Side-chain swaps in an antibody Fv against a phage protein

The target is a phage protein, or possibly one domain of it: MAKLKRNIIQLVEDPKANEIKLQTYLTPHFISFEIVYEAMDLIDDIEDENSTMKPREIADRLMDMVVKIYDNQFAVKDLKERMHAPDGMNALREQVVFITQGQQTEETRNFIQNMK

The starting Fv, with heavy and light chains each numbered sequentially: VH: EVQLQESGPSLVKPSQTLSLTCSVTGDSIKFHAWSWIRKFPGNKLEYMGYITNGGRTNYHPSLKSRISITRDTSKNQYYLQLNSVTTEDTATYYCASFRPEVWGAGTTVTVSS VL: DIVLTQSPATLSVTPGDSVSLSCRASQSVSSLLHWYQQKSHESPRLLIKYASSRVSGIPSRFSGSGSGTDFTLSINSVETEDFGMYFCQQYYGRPLTFGGGTKLEIK

Predicted complex (target, then binder):
Amino acid sequence: MAKLKRNIIQLVEDPKANEIKLQTYLTPHFISFEIVYEAMDLIDDIEDENSTMKPREIADRLMDMVVKIYDNQFAVKDLKERMHAPDGMNALREQVVFITQGQQTEETRNFIQNMK
Amino acid sequence: EVQLQESGPSLVKPSQTLSLTCSVTGDSIKFHAWSWIRKFPGNKLEYMGYITNGGRTNYHPSLKSRISITRDTSKNQYYLQLNSVTTEDTATYYCASFRPEVWGAGTTVTVSS
Amino acid sequence: DIVLTQSPATLSVTPGDSVSLSCRASQSVSSLLHWYQQKSHESPRLLIKYASSRVSGIPSRFSGSGSGTDFTLSINSVETEDFGMYFCQQYYGRPLTFGGGTKLEIK
């Protein structure tokens, strides 16, 4: 079996702590094609010109999809409370695009290559 | 089509361990997360916990000292163990998909002397 | 734990009536809420996901609305097969939790 590409997401460990520390999560070694098809369907729904999906619904769907991609290691509440960045929606969209198209950021590739 | 079936004893004595098996057909359990849920007399539902695709578990805080969820991917089964039961553990037990979207038939377990 | 409070506990109606069932969350769950139906001697059946998205095969007389803390399941023109228990369930935060249920019964 070929080694599958993995991605990472980092969340603030305790958003109320005085010191900011990050907890890193990795996608599992296997992501089923069922999950991949769900992600593709979500991207299609978001990009459908005839869609009536509201921005908040899109955000909720993206967050829930990221939880599924990360094998339920955290919940949507964790994403909302522990994501650090003004571009959180872009980060979530990148997570979904990764499993549909296999794209990784340079930072993600370097992090994974340095893990032991 | 995914189908789930619970099996195990219908009567367990207080202080014993309740052990249930969920047999899954129509899909491989190793690629998904699976849960145990119970329904008490009086129609109250409790999400007991789940086991992830990677084999990690998450349990309801009130149960985590005495619950164990495990799996055997070669048999396509996953299991519930609940230690030190009392009459308050009397319920109908369901295995289910994670959220859940698919439920087993349910098995009623009575804890009584 | 996120507490889901359903009201009323029991709703007695005549077939053909239209009803609304309430589910209130102790904190925001966004739109991450399921509605289930459970008839006597059956397993729960998923009706609505994401608060308002009807599952394939569920009759159009069922609809869900709301987000945040206040949610409603509506049944337009109740049919005899609709009597039973209805539960809401959140998957926004862990542990996942259910509401106490509403029993829909014939008047």

Every structure and effect on binding described here is a computed estimate, and none has been measured.

1. Here heavy G54F, light Y50F and light G93L sharply lower predicted binding relative to the starting design, which remains the template (the best design so far). In the template, the backbone of heavy G54 hydrogen-bonds to target D71, light Y50 lies against target R61 and hydrogen-bonds to target D64, and light G93 grazes target A75 and K77. The mutant cannot be placed reliably on the target. Loss of the tyrosine hydroxyl or added bulk at either glycine could be responsible.

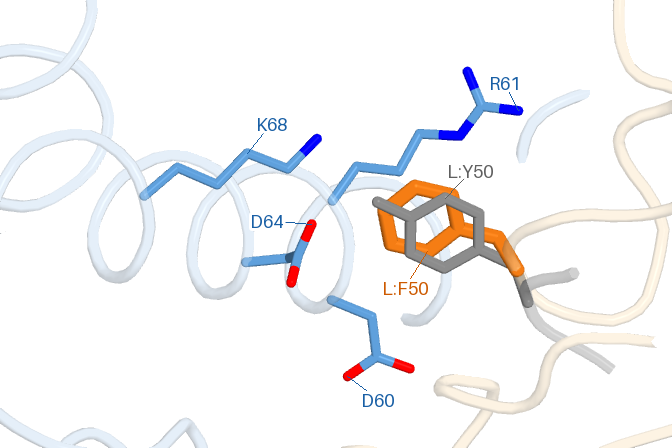
Light Y50F near target D60, R61, D64 and K68, with the old side chain gray, the new one orange and target residues blue. In every panel, a dashed line is a polar contact in that particular model; the text follows the consensus of the predictions, so the two can differ.

2. Against the target, the mutant with heavy T52R and light Y92D is predicted to perform far worse than the template. Heavy T52 hydrogen-bonds to target D71. Light Y92 pairs its backbone with target V76 and K77 while its ring rests on those residues and K80. Both swaps offer a charge opposite to that of a target neighbor, yet no dependable bound structure emerges. The fit of the original side chains may matter more than charge pairing.

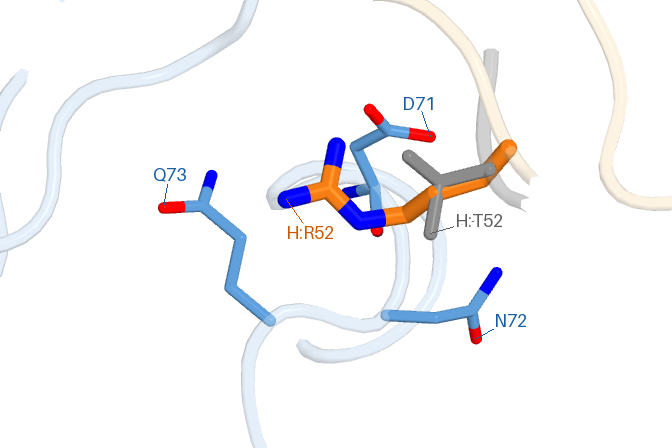
Heavy T52R near target D71, N72 and Q73, with the mutant laid onto the template's pose.

3. Heavy K30T, heavy F31N and light L32A together seem to hurt predicted binding severely. Heavy K30 has no lasting contact to lose, but heavy F31 leans on target F30, and light L32 on target D64 and V76. The mutant's position on the target is uncertain. Stripping nonpolar surface from both chains at once is a plausible cause.

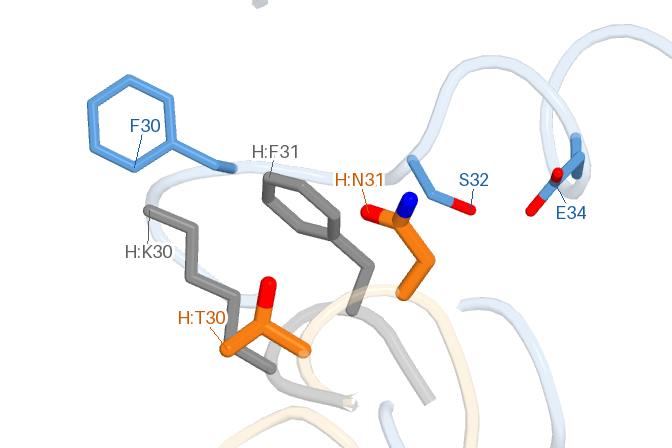
Heavy F31N and K30T near target F30, S32 and E34.

4. The form with heavy T52K, heavy R56Q and light Y91D is expected to grip the target far less tightly. In the template, target D71 takes a hydrogen bond from heavy T52 and a salt bridge from heavy R56, while light Y91 sits against target D64. Again the model finds no convincing placement. Aspartate at light 91 could repel target D64, although the changes around target D71 may contribute as well.

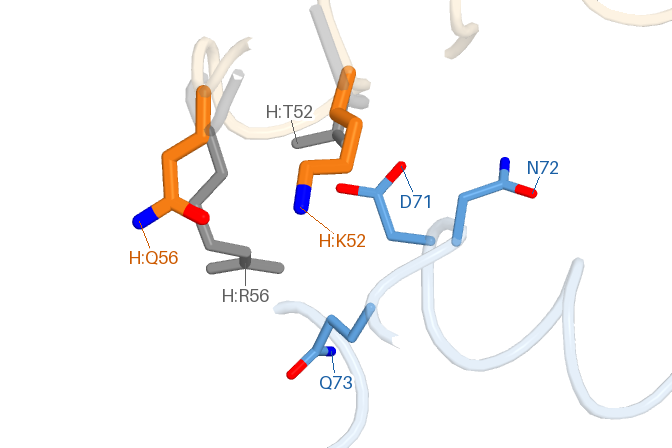
Heavy T52K and R56Q near target D71, N72 and Q73.

5. The mutant with heavy R56I and light L32F is probably a better binder, by prediction, and becomes the template. Heavy I56 gives up the salt bridge to target D71 but still lies against target Q73. In CDR-L1, light F32 keeps the leucine's contacts with target D64 and V76 and also reaches D60. Nearby, light S31 loses its hydrogen bonds to target D60, and light Y50 gains one while drawing away from target R61. The broad ring may cover this helical surface better, though neither swap is tested alone. The salt bridge appears dispensable.

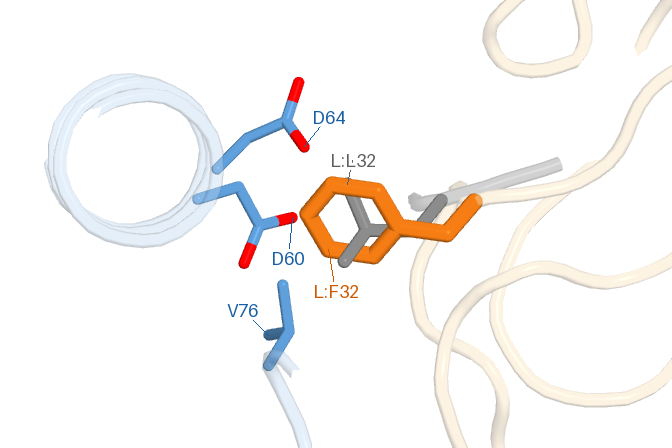
Light L32F near target D60, D64 and V76.

6. Once heavy F31S and heavy F98I are introduced, binding is expected to fall far below that of the template. Heavy S31 only brushes target P28 and H29, where the phenylalanine rested on target F30. Heavy I98, in CDR-H3, still meets target N72. The Fv shifts, so that heavy T52 and G54 lose their hydrogen bonds to target D71 and heavy I56 leaves target Q73. The ring at heavy 31, also removed in mutant 3, may help hold the heavy chain in register.

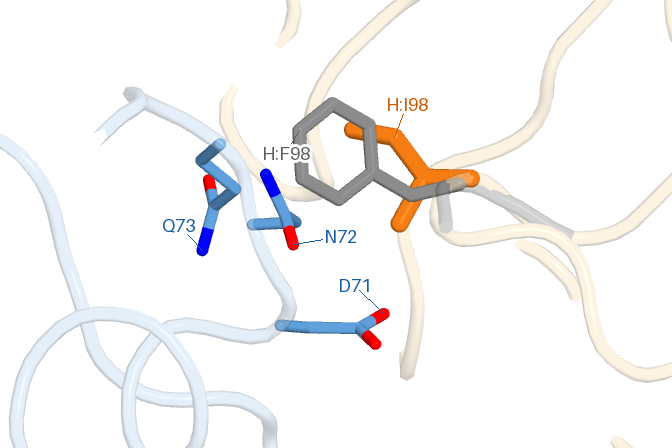
Heavy F98I near target D71, N72 and Q73, with the template laid onto the new pose.

7. Here heavy N53K, G54S and R99Y keep predicted binding about steady, and the template is retained. Heavy K53 loses the asparagine's hydrogen bond to the backbone of target F30 but keeps its own backbone bond to target D71. Heavy S54 adds a side-chain hydrogen bond to that aspartate. Heavy Y99 hardly reaches the target, giving up both the arginine's salt bridge with target D64 and its unfavorable closeness to target K68. These gains and losses may cancel.

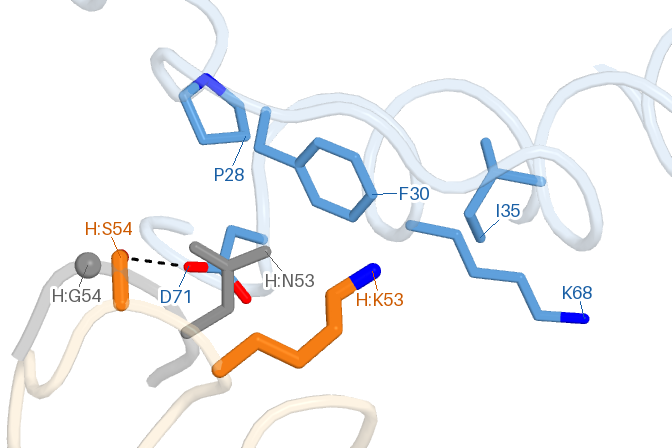
Heavy N53K and G54S near target P28, F30, I35, K68 and D71.

8. Against the target, the mutant with heavy G54K, light Y91D and light Y92V is predicted to perform far worse than the template, and its placement is unresolved. Light Y91 now only skims target D64, but an aspartate there would still bring like charges close. Valine cannot spread over target V76, K77 and K80 as light Y92 does. Heavy 54, whose backbone bonds to target D71, may accommodate serine but not lysine or phenylalanine. Any of these could explain the loss.

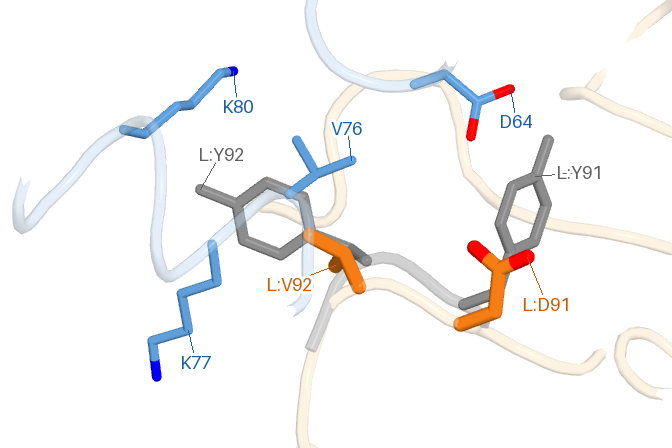
Light Y92V and Y91D near target D64, V76, K77 and K80, with the mutant laid onto the template's pose.

9. Heavy Y50W, heavy T52M and light Y50F seem to hurt predicted binding greatly. Each removes a hydroxyl from a hydrogen-bonding residue: heavy Y50 bonds to the backbone of target N72, heavy T52 to target D71, and light Y50 to target D60. No trustworthy complex is obtained. The larger heavy-chain residues may also crowd the target loop that carries D71 and N72.

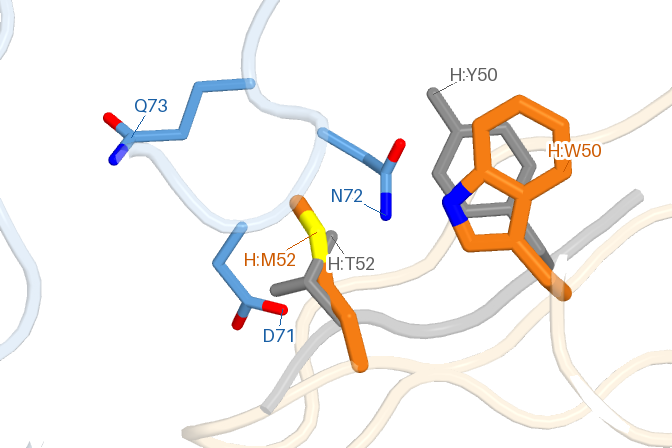
Heavy T52M and Y50W near target D71, N72 and Q73.

10. The form with heavy A33S, heavy N53K and light S31N is expected to grip the target more tightly, and it becomes the template. Heavy S33 hydrogen-bonds to target N72, which the alanine only grazed. Heavy K53 again holds target D71 through its backbone while giving up the bond to target F30. Light N31 makes no persistent contact, and the serine it replaces had little. Elsewhere, light R94 settles against target F74, and light Y50 loses its bond to target D60. The added hydroxyl at heavy 33 is a reasonable but unproven source of the gain.

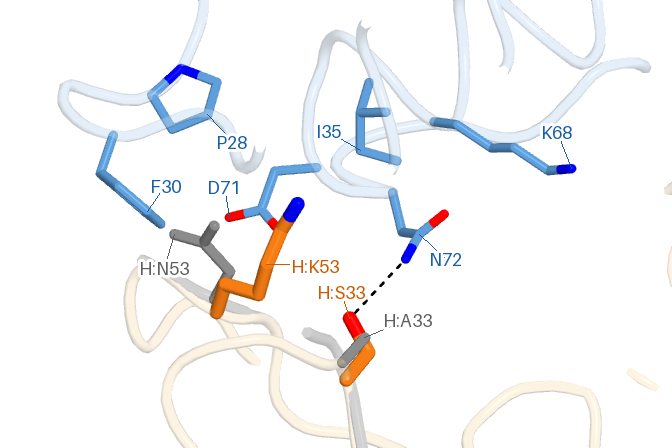
Heavy N53K and A33S near target P28, F30, I35, K68, D71 and N72.

11. The mutant with light Y50F and light R94G is probably a far worse binder, according to the model. Light R94, in CDR-L3, forms a salt bridge with target D78, hydrogen-bonds to the backbone of target Q73 and lies along target F74 and A75. Glycine keeps only a faint touch on A75, and heavy Y50 and T52 also lose close contact with target N72. Light F50 rests on target R61, which the tyrosine scarcely reached. Loss of the arginine is the likelier cause, although every mutant containing light Y50F has fared badly.

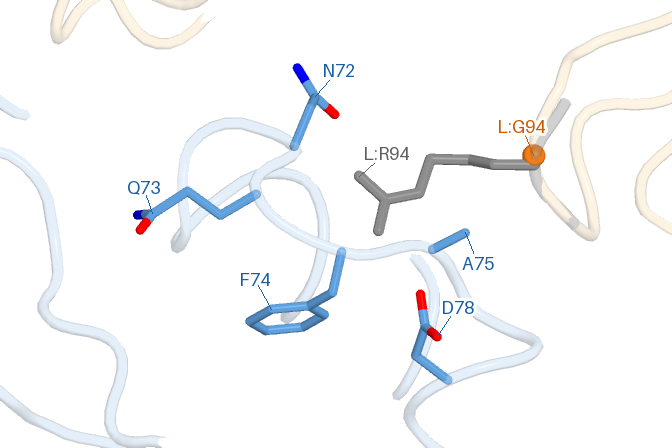
Light R94G near target N72, Q73, F74, A75 and D78.

12. Once heavy G54S, heavy F98I and light L96F are introduced, binding is expected to increase, and this mutant becomes the template. Heavy S54 keeps the backbone bond to target D71 and adds one from its hydroxyl, a small donor well suited to a carboxylate. Heavy I98 preserves the contact with target N72, and light F96 just reaches target A75, where leucine had no steady contact. Heavy S33 loses its bond to target N72. The serine at heavy 54 may help, but it is not isolated. The tolerance of heavy I98 here points to heavy F31S as the main problem in mutant 6.

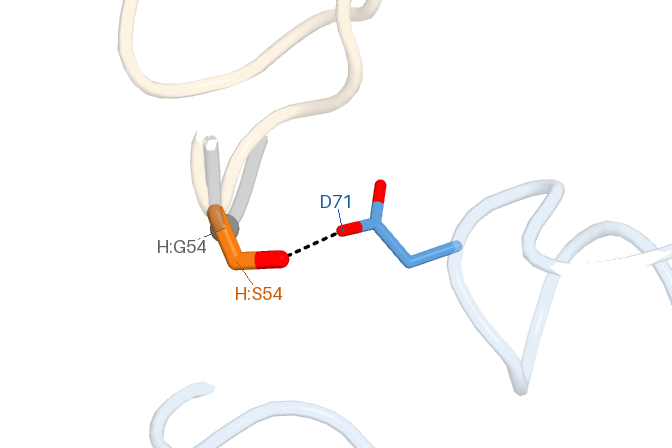
Heavy G54S near target D71.

13. Here heavy T52S, heavy K53R and light G93Y sharply lower predicted binding. Heavy S52 keeps the hydrogen bond to target D71 but loses contact with target N72. Heavy R53 gains a salt bridge to target D71, a bond to the backbone of target K68 and contact with target I35, while light Y93 leans on target K77. However, light S30 loses its bond to target K80, light Y50 leaves target R61, and light R94 releases the backbone of target Q73. Bulk at light 93, also added in mutant 1, may unsettle the light chain, but the contacts do not readily explain so large a drop.

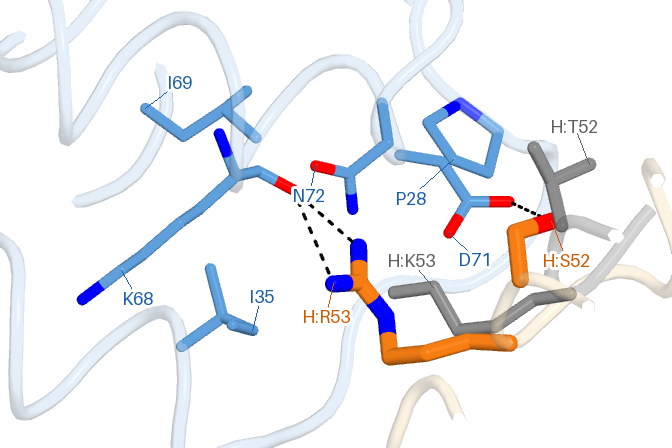
Heavy K53R and T52S near target P28, I35, K68, I69, D71 and N72.

14. Against the target, the mutant with heavy K53N, light R94I and light F96Y is predicted to perform worse than the template. Light I94 still covers target F74 and A75 but cannot bond to target D78 or the Q73 backbone. Light Y96 merely skims target N72 and A75. Heavy N53 adds a side-chain bond to target D71 and contact with target P28. Heavy S33 also bonds to target D71 and heavy F31 regains target F30, while heavy T52 slips off target N72. The arginine's lost polar contacts probably outweigh the gains, and the retained nonpolar contact may explain why the drop is milder than with glycine.

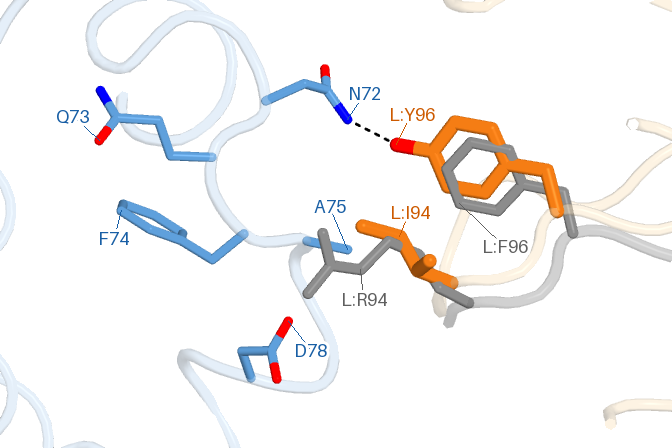
Light R94I and F96Y near target N72, Q73, F74, A75 and D78.

15. Heavy S33A, heavy K53S and light F96Y seem to hurt predicted binding severely, so the template is retained. The Fv adopts a different pose. Heavy S53 bonds to target R6 and Q73, whereas the lysine held target D71. Heavy A33, replacing a serine that skimmed target D71 and N72, meets target Q73, and light Y96 bonds to the backbone of target N72. These contacts probably reflect the displacement more than any local benefit, and they do not reveal which swap causes it.

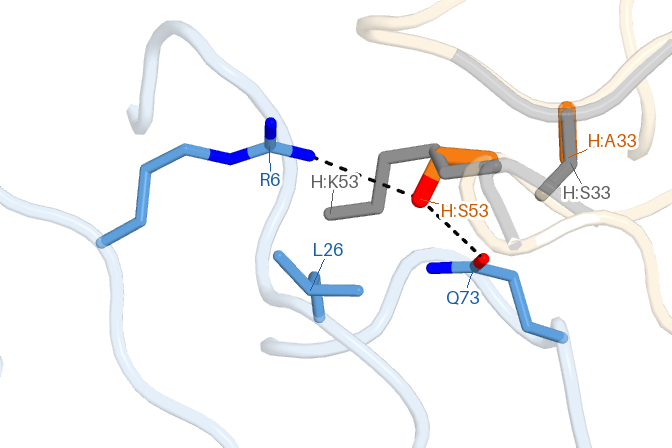
Heavy K53S and S33A near target R6, L26 and Q73, with the template laid onto the new pose.

The best design is mutant 12, which has a confidently modelled interface and is predicted to bind far better than the starting Fv. It carries heavy A33S, N53K, G54S, R56I and F98I, with light S31N, L32F and L96F.

Its sequence is: VH: EVQLQESGPSLVKPSQTLSLTCSVTGDSIKFHSWSWIRKFPGNKLEYMGYITKSGITNYHPSLKSRISITRDTSKNQYYLQLNSVTTEDTATYYCASIRPEVWGAGTTVTVSS VL: DIVLTQSPATLSVTPGDSVSLSCRASQSVSNFLHWYQQKSHESPRLLIKYASSRVSGIPSRFSGSGSGTDFTLSINSVETEDFGMYFCQQYYGRPFTFGGGTKLEIK

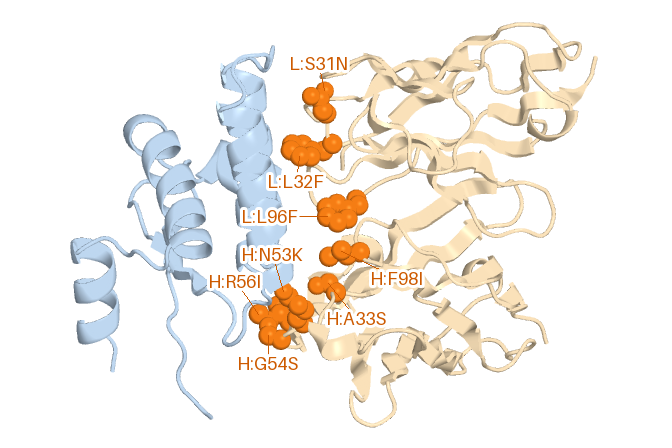
The final complex, with the target pale blue, the binder pale orange and side chains that differ from the start as orange spheres.

The predictions favor a binder that holds the target's D71–A75 loop and the helices on either side. At the loop, they favor threonine at heavy 52 and serine at heavy 54, which join the backbone of heavy 53 in hydrogen-bonding to target D71. Heavy Y50 bonds to the backbone of target N72, and isoleucines at heavy 56 and 98 suffice to cover target Q73 and N72. A salt bridge to target D71 is not required.

On the helices, the predictions favor aromatic rings: light F32 over target D60, D64 and V76, light Y92 over target V76, K77 and K80, and light Y50 beside target R61. Light Q27 and S30 add hydrogen bonds around this patch. Light 94 is best served by arginine, which lies along the loop and pairs with target D78. Heavy R99 pairs with target D64 but appears more replaceable.

The predictions disfavor replacing heavy T52, adding bulk at heavy 54 or light 93, putting aspartate at light 91, and removing the ring from heavy 31 or light 92. Light Y50F, light F96Y and replacements of light R94 likewise appear only in poorer mutants. Because every swap is made in combination, these are tendencies, but overall the predictions favor modest changes that preserve the pose of both chains.